Substitutions in a nanobody designed against RaiA

The target was the ribosome-associated translation inhibitor RaiA from Sphingobacteriales bacterium UPWRP_1.

Target sequence: MKITIQSVQFTAAQPLLDFVERKVSKLGLYFDRITDAEVYLTLDNKSSHIKDKVAKIKLNLPGEQMIATETNKVFEEAVDAAVESLKKQIERYKDKIRQQ

Starting nanobody, numbered sequentially along the chain: QVQLVESGGGSVQAGGSLRLSCAASGQTSSINFMGWFRQAPGKEREGVAALFIKDGSYYYADSVKGRFTVSLDNAKNTVYLQMNSLKPEDTALYYCAALLLEKETPGKVVLDYYWGQGTQVTVSA

Predicted starting complex, target first:
């Protein structure tokens, strides 16, 4: 699994990058059909100053794509929420292929 | 680049124990985590256990919690998997894996996995 982390129009501090890497690499341990994970960290100028940190995580699988986008007051919380959403999508996908 | 060499596989009876080793060589300073995956015949490869080098946190699959323990020897860049109370369901080819930093530029970080050749574990009833 290849992991790409992009911070758009800002430079992410190393502790944030380490956090994202750890959370996303655990998805690969959880589900090894993921070929790529793309993480986009952005600041949303349209929201209130409190919740302006956006995390978008896109997972690519053979013939499938899963996306979660979450917003929070800190990137770590947005990333956590996006990962939890993707875990649920992975479980639905696993149930689907097991019934085939 | 990094090279991963597994050892310690073999055959045991159910309830037995085995210890796997994975020695890393090469650009080991770029390793962000090391861990173990396994693949049984006709099944998808699954993550078993991992150690995150930077913060020392662990991952264990639910199927192995309480039975398997991952540990690291920093001096030898070697990760171990202690497998206790083995079951026939644990029969698989076990792979060592490491996640390395491939590229870092302002605003973009790319990481990728490196894999060992695998070591066979067979647990008979």
């Amino acid at each position: 699994m290849k992991i790409t982390i992009q911070s758009v129009q800002f430079t992410a501090a190393q502790p944030l990058l380490d956090f994202v890497e750890r959370k996303v690499s655990k998805l690969g341990l959880y589900f090894d059909r993921i070929t790529d994970a793309e993480v986009y960290l952005t600041l949303d100028n349209k929201s209130s100053h409190i919740k302006d940190k956006v995390a978008k995580i896109k997972l690519n699988l053979p013939g499938e794509q899963m996306i979660a986008t979450e917003t929070n007051k800190v990137f770590e919380e947005a990333v956590d929420a996006a990962v939890e959403s993707l875990k649920k999508q992975i479980e639905r996908y696993k149930d689907k292929i097991r019934q085939q | 680049q990094v090279q991963l060499v597994e050892s310690g596989g073999g055959s045991v009876q159910a309830g037995g124990s085995l210890r796997l080793s994975c020695a890393a060589s090469g650009q080991t300073s770029s390793i962000n985590f090391m861990g173990w995956f396994r693949q049984a015949p006709g099944k998808e490869r699954e993550g078993v256990a991992a150690l995150f080098i930077k913060d020392g946190s662990y991952y264990y699959a639910d199927s192995v919690k309480g039975r398997f323990t991952v540990s690291l020897d920093n001096a030898k860049n070697t990760v171990y998997l202690q497998m206790n109370s083995l079951k026939p369901e644990d029969t698989a080819l076990y792979y060592c894996a490491a996640l390395l930093l491939e590229k870092e530029t302002p605003g973009k970080v790319v990481l990728d996995y490196y894999w060992g050749q695998g070591t066979q574990v067979t647990v008979s009833a």

All structures and binding effects described here were computed, and none were measured.

The first variant put asparagine in place of Val110 and glutamate in place of Leu111, both in CDR3. Val110 had rested against target Lys2, while Leu111 had touched target Ile3 and Glu21 and formed a backbone hydrogen bond with Ile3. Predicted binding was greatly reduced, and no reliable complex emerged. A negative charge probably sat poorly between a hydrophobic residue and another glutamate, though the asparagine may have contributed.

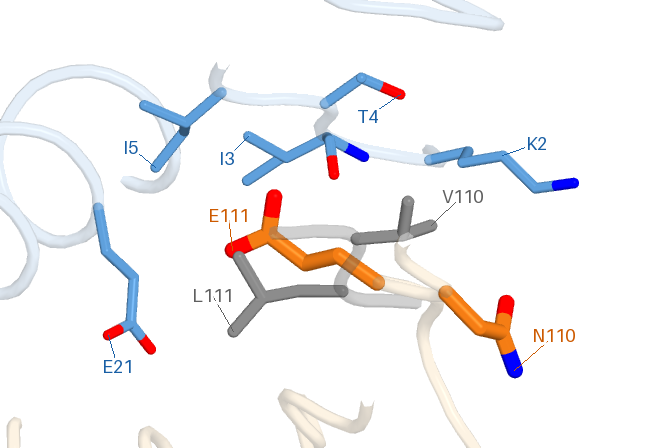
Glutamate at 111 and asparagine at 110, laid onto the starting pose near target Lys2, Ile3 and Glu21, with old side chains gray, new ones orange and target residues blue. Throughout, dashed lines are the polar contacts of just the one model drawn; the description keeps to bonds found in a majority of the models.

Next came leucine in place of Phe52 and phenylalanine in place of Leu111. Phe52, in CDR2, had lain against Arg22 and Lys26 of the target helix, and Leu111 against target Ile3 and Glu21. The pair was predicted to weaken binding and left the pose uncertain. Both sites stayed hydrophobic, so size or shape may have mattered.

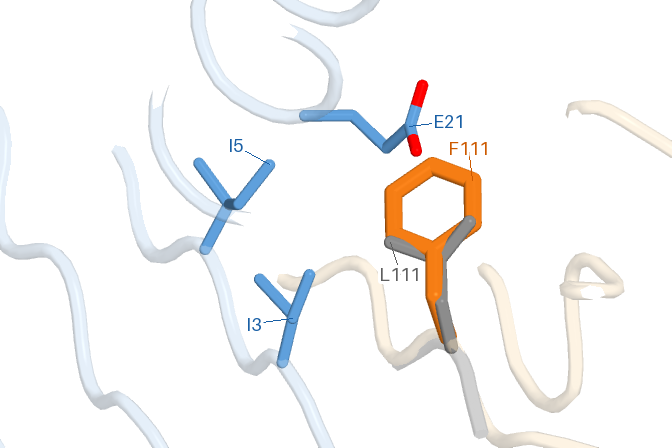
Phenylalanine in place of Leu111, near target Ile3, Ile5 and Glu21.

Glutamine in place of Phe52 was tried with asparagine in place of CDR3 Gly107, whose backbone had bonded to that of target Ser7. Predicted affinity decreased sharply, with no dependable pose. Losing the ring that covered the hydrocarbon stems of target Arg22 and Lys26 was one plausible cause.

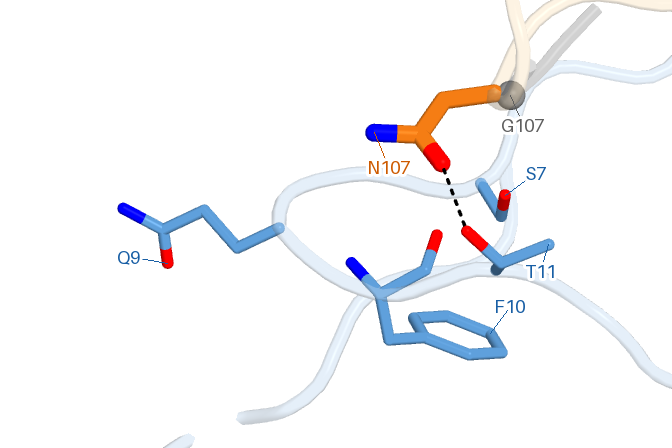
Asparagine in place of Gly107, near target Ser7, Phe10 and Thr11.

Glutamate in place of Asp112 and asparagine in place of Tyr113 altered the CDR3 residues touching target Lys2 and Met1, respectively. Predicted binding was essentially unchanged, and the starting design remained the current lead. Glu112 only grazed the target, while Asn113 still met Met1, suggesting that this contact needed no ring.

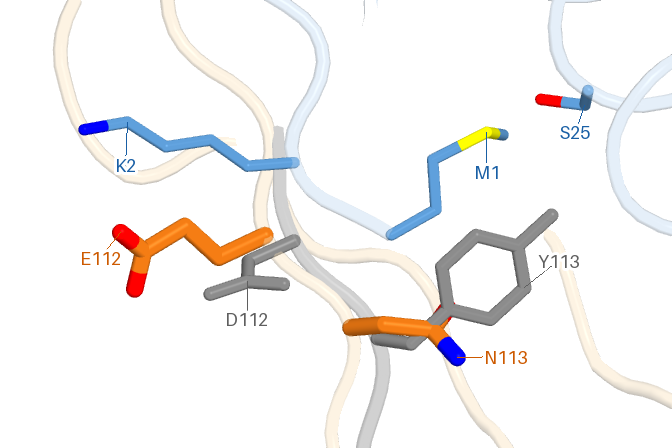
Glutamate at 112 and asparagine at 113, near target Met1 and Lys2.

Another variant carried threonine in place of Phe52 and tyrosine in place of Asp112, the neighbors of the target helix and of target Lys2. It was expected to reduce affinity substantially and could not be placed with confidence. Threonine was probably too short to cover the helix as phenylalanine had, although the tyrosine could have shared the blame.

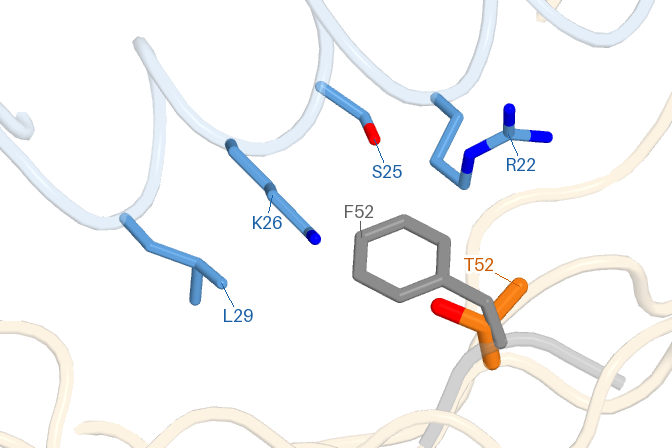
Threonine in place of Phe52, near target Arg22, Ser25, Lys26 and Leu29.

Asparagine in place of Phe52 was then combined with aspartate in place of Tyr113, changing the contacts with target Arg22, Lys26 and Met1. Predicted binding was again much reduced, and the pose was unresolved. Position 52 was the common factor in several such losses, which pointed to a need for a broad side chain there.

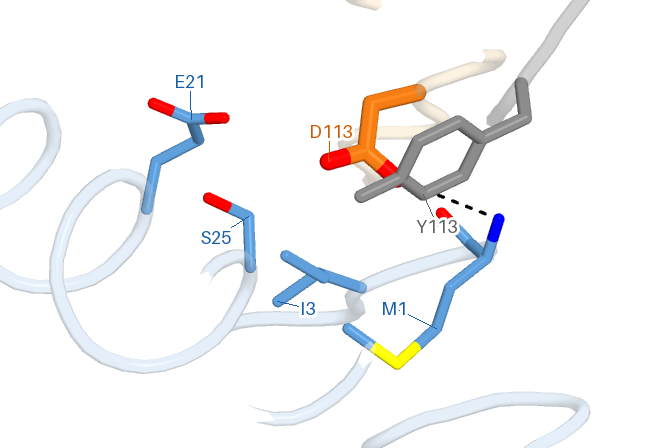
Aspartate in place of Tyr113, near target Met1, Ile3, Glu21 and Ser25.

The same helix and Met1 contacts were varied with tryptophan in place of Phe52 and valine in place of Tyr113. Predicted affinity increased greatly, and this variant became the current lead. Trp52 spread across target Arg22, Ser25, Lys26 and Leu29 and hydrogen-bonded to Ser25, while Val113 simply kept the Met1 contact. The larger ring, with its hydrogen-bond donor, was the likelier source of the gain, though it was not tested alone.

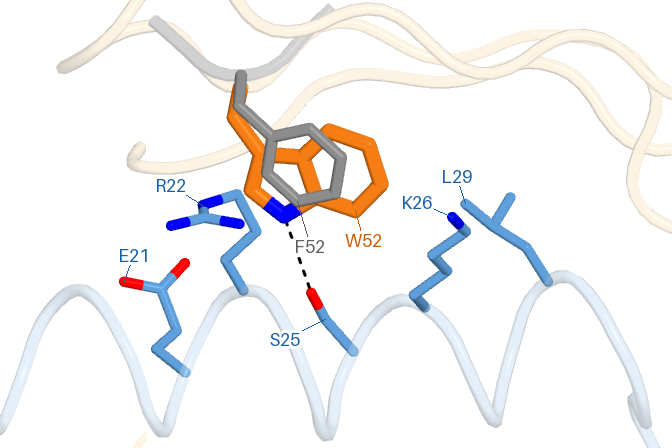
Tryptophan in place of Phe52, near target Arg22, Ser25, Lys26 and Leu29.

Serine in place of Gly107 and proline in place of Leu111 changed two residues whose backbones had paired with the target strand, at Ser7 and Ile3. This was predicted to weaken binding severely, and no convincing complex formed. Proline lacks an amide hydrogen and restricts the backbone, so it probably disrupted the pairing.

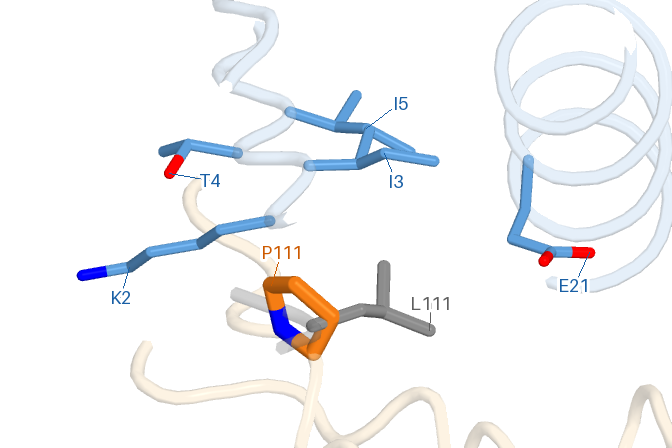
Proline in place of Leu111, near target Lys2, Ile3, Thr4 and Glu21.

The next variant had glycine in place of Tyr59, a CDR2 residue lying against target Lys26 and Leu29, and glutamine in place of CDR3 Glu104, which had brushed target Gln14. A large decrease in affinity was predicted. Gln104 hydrogen-bonded to Gln14, but Gly59 made no lasting contact, and binder Phe33 and Gly47 also lost their hold on Leu29. The tyrosine had apparently supported that whole patch.

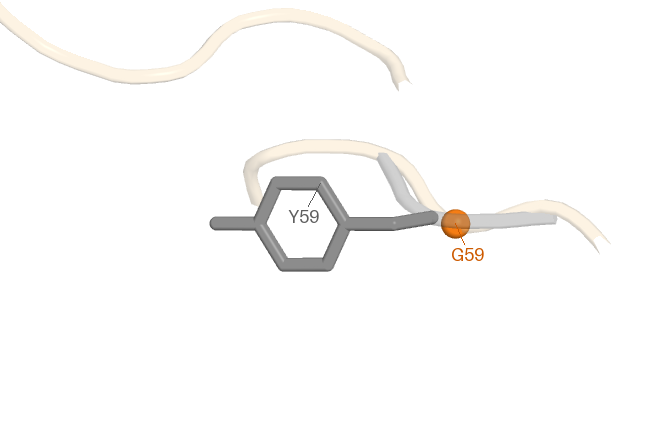
Glycine in place of Tyr59, with the earlier binder laid onto the new pose and no target residue near enough to draw.

Methionine in place of CDR1 Phe33, which had touched target Leu29, came with asparagine in place of Gly107, the backbone partner of target Ser7. The pair was expected to enhance affinity and was carried forward. Met33 made only light contact with target Ser25 and Leu29. Asn107 kept the backbone pairing and added hydrogen bonds to the main chain of target Ser7 and Phe10, possibly securing that end of the strand. Its success here also suggested that glutamine at 52 had caused the earlier loss involving Asn107.

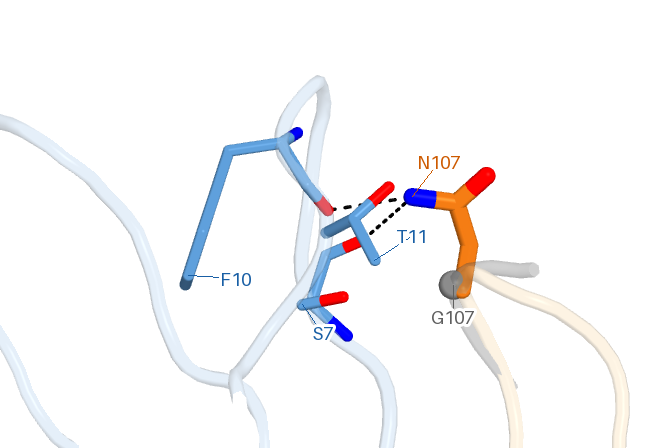
Asparagine in place of Gly107, beside target Ser7, Phe10 and Thr11.

Tyrosine in place of CDR2 Ser57, which had skimmed target Arg22, was paired with lysine in place of CDR3 Leu99, which had nestled against target Ile3 and Glu21. Predicted binding was reduced. Tyr57 leaned on Arg22 and Lys99 hydrogen-bonded to target Ser25, but the leucine's packing disappeared, as did the Trp52 bond to Ser25 and the salt bridge from binder Lys54 to target Asp18. The new contacts seemingly did not repay those losses.

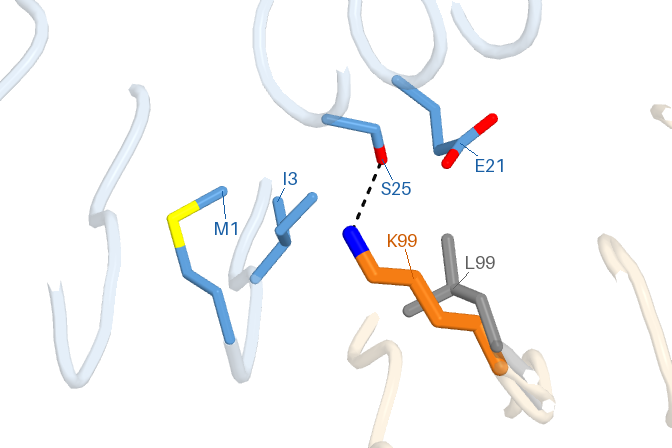
Lysine in place of Leu99, near target Ile3, Glu21 and Ser25.

Arginine went in place of both Asn107, bonded to target Ser7 and Phe10, and Lys108, which had touched target Thr4. Predicted affinity held about level. Arg107 kept the backbone pairing and reached target Gln9 and Phe10, while Arg108 hydrogen-bonded to target Gln6. These contacts may merely have offset the asparagine's lost bonds.

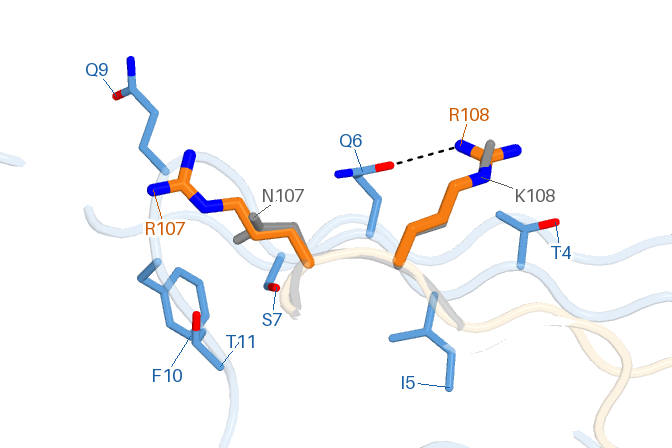
Arginines at 107 and 108, near target Thr4, Gln6, Ser7, Gln9 and Phe10.

Arginine in place of Tyr59 and isoleucine in place of Leu111 altered the contacts with target Lys26 and Leu29 and with target Ile3 and Glu21. The variant was predicted to weaken binding markedly. Ile111 preserved the leucine's contacts, whereas Arg59 found no stable partner and Trp52 lost its Ser25 bond and Lys26 contact. As with glycine, removing the tyrosine ring was the likely cause.

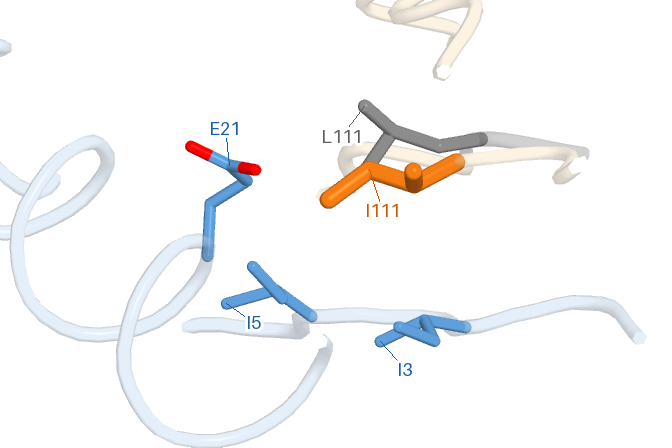
Isoleucine in place of Leu111, near target Ile3, Ile5 and Glu21.

Tryptophan was put in place of both Val110 and Val113, which had touched target Lys2 and Met1. Little change in binding was predicted. Trp110 lay against target Thr4, and Trp113 bonded to the Met1 backbone and extended to target Ser25 and Leu29. The contacts did not explain why this wider coverage brought no gain.

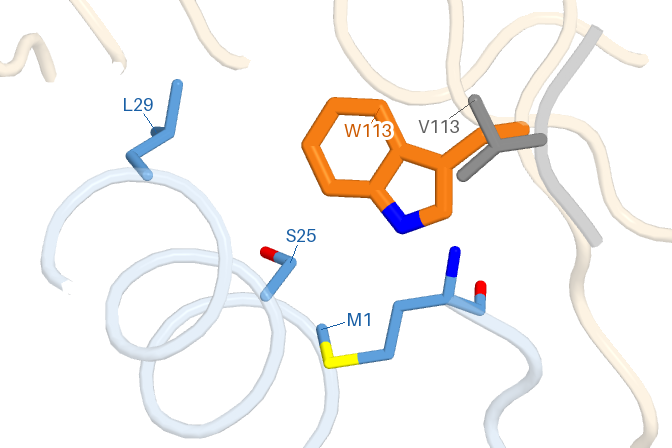
Tryptophan in place of Val113, near target Met1, Ser25 and Leu29.

Alanine in place of Glu104, at the fringe near target Gln14, accompanied methionine in place of Val113, beside target Met1. Predicted binding was improved, making this the current lead. Ala104 had no persistent contact, while Met113 kept its packing and formed a backbone-to-backbone hydrogen bond with Met1. That may have extended the strand pairing, although removing the glutamate could also have helped.

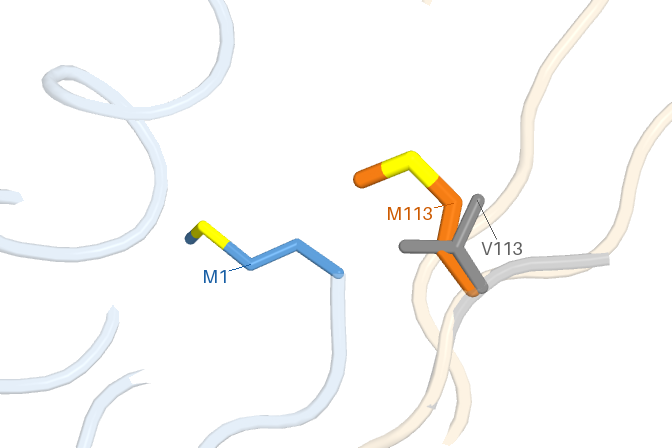
Methionine in place of Val113, beside target Met1.

Alanine in place of CDR1 Asn32 and serine in place of CDR2 Lys54 removed a hydrogen bond to target Glu21 and a salt bridge to target Asp18. Predicted binding was about the same. Both smaller residues scarcely reached their partners, but Trp52 gained a hydrogen bond to Glu21, perhaps compensating.

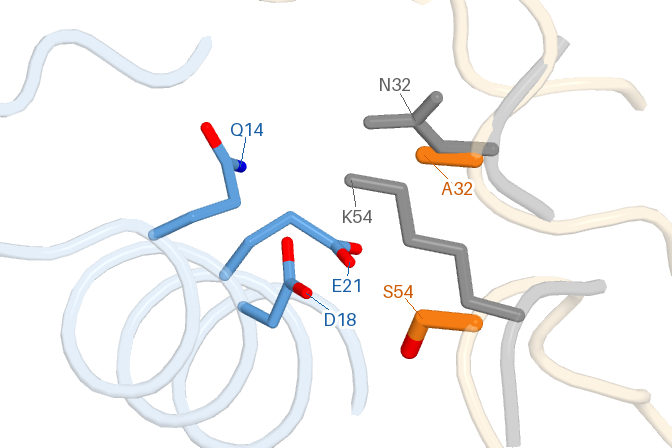
Alanine at 32 and serine at 54, near target Asp18 and Glu21.

Asparagine in place of CDR2 Asp55, which had formed a salt bridge with target Arg22, was tested with serine in place of CDR3 Lys103, which had no regular partner. Predicted affinity hardly moved. Asn55 only brushed Arg22 and Ser103 stayed clear, so the bridge probably contributed little.

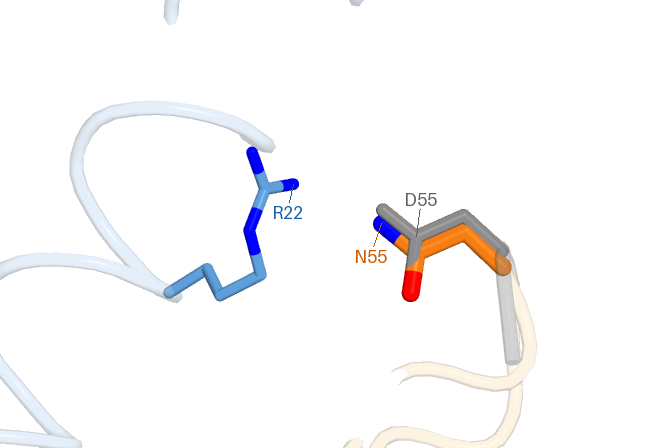
Asparagine in place of Asp55, near target Arg22.

Alanine in place of Asn32, the partner of target Glu21, returned alongside leucine in place of CDR3 Glu102, which had made no sustained contact. Predicted binding was effectively unchanged. Leu102 stayed off the target, and Trp52 again picked up a possibly compensating bond to Glu21.

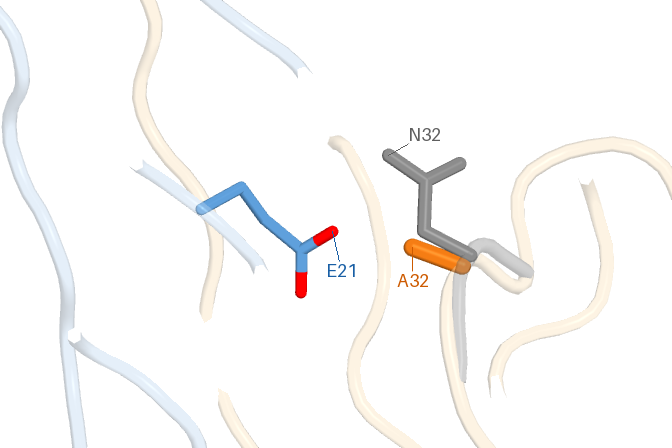
Alanine in place of Asn32, near target Glu21.

Alanine in place of Asn32 was also combined with arginine in place of Lys108, changing the contacts with target Glu21 and Thr4. No appreciable shift in affinity was predicted. Arg108 added contact with target Gln6, while Ala32 barely reached Glu21 and binder Leu99 lost touch with it. Trp52 gained no bond this time, suggesting that Asn32 was dispensable even without compensation.

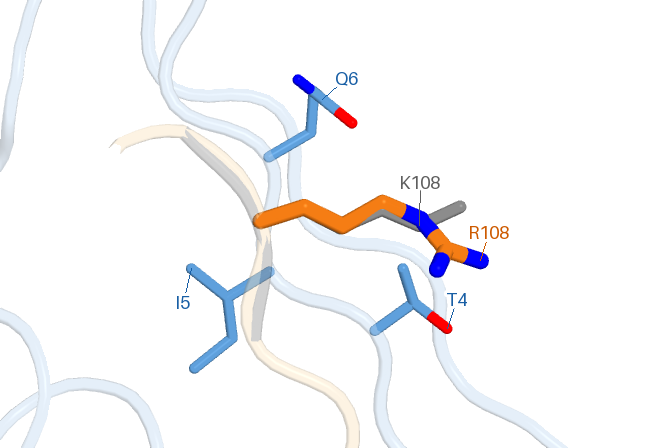
Arginine in place of Lys108, near target Thr4, Ile5 and Gln6.

The best design overall carried Met33, Trp52, Ala104, Asn107 and Met113. Its predicted binding was greatly improved over the start, and its interface was modelled with confidence.

Final sequence: QVQLVESGGGSVQAGGSLRLSCAASGQTSSINMMGWFRQAPGKEREGVAALWIKDGSYYYADSVKGRFTVSLDNAKNTVYLQMNSLKPEDTALYYCAALLLEKATPNKVVLDMYWGQGTQVTVSA

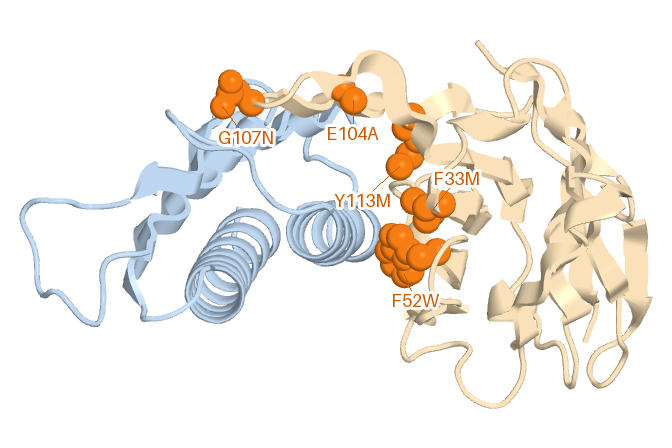
The final complex, with the target pale blue, the binder pale orange and the side chains differing from the start as orange spheres.

The predictions favored a binder that held both the target's N-terminal strand and its adjacent helix. On the helix, they favored tryptophan at binder position 52 across target Arg22, Ser25, Lys26 and Leu29, supported by tyrosine at 59. Along the strand, they favored backbone pairing through binder positions 107, 109, 111 and 113, with asparagine at 107, methionine at 113 and leucines at 99 and 111 against target Ile3. Binder Phe37, Gly47 and Ala50 also met target Leu29, and binder Glu44 and Arg45 formed salt bridges with target Arg33 and Asp32, but these residues were never varied. The polar contacts from binder positions 32, 54 and 55 appeared optional. Since substitutions came in pairs, individual effects remained inferences, but the predictions argued against losing the aromatic ring at 52 or 59, placing charge at 99 or 111, and putting proline or a bulky ring at 111.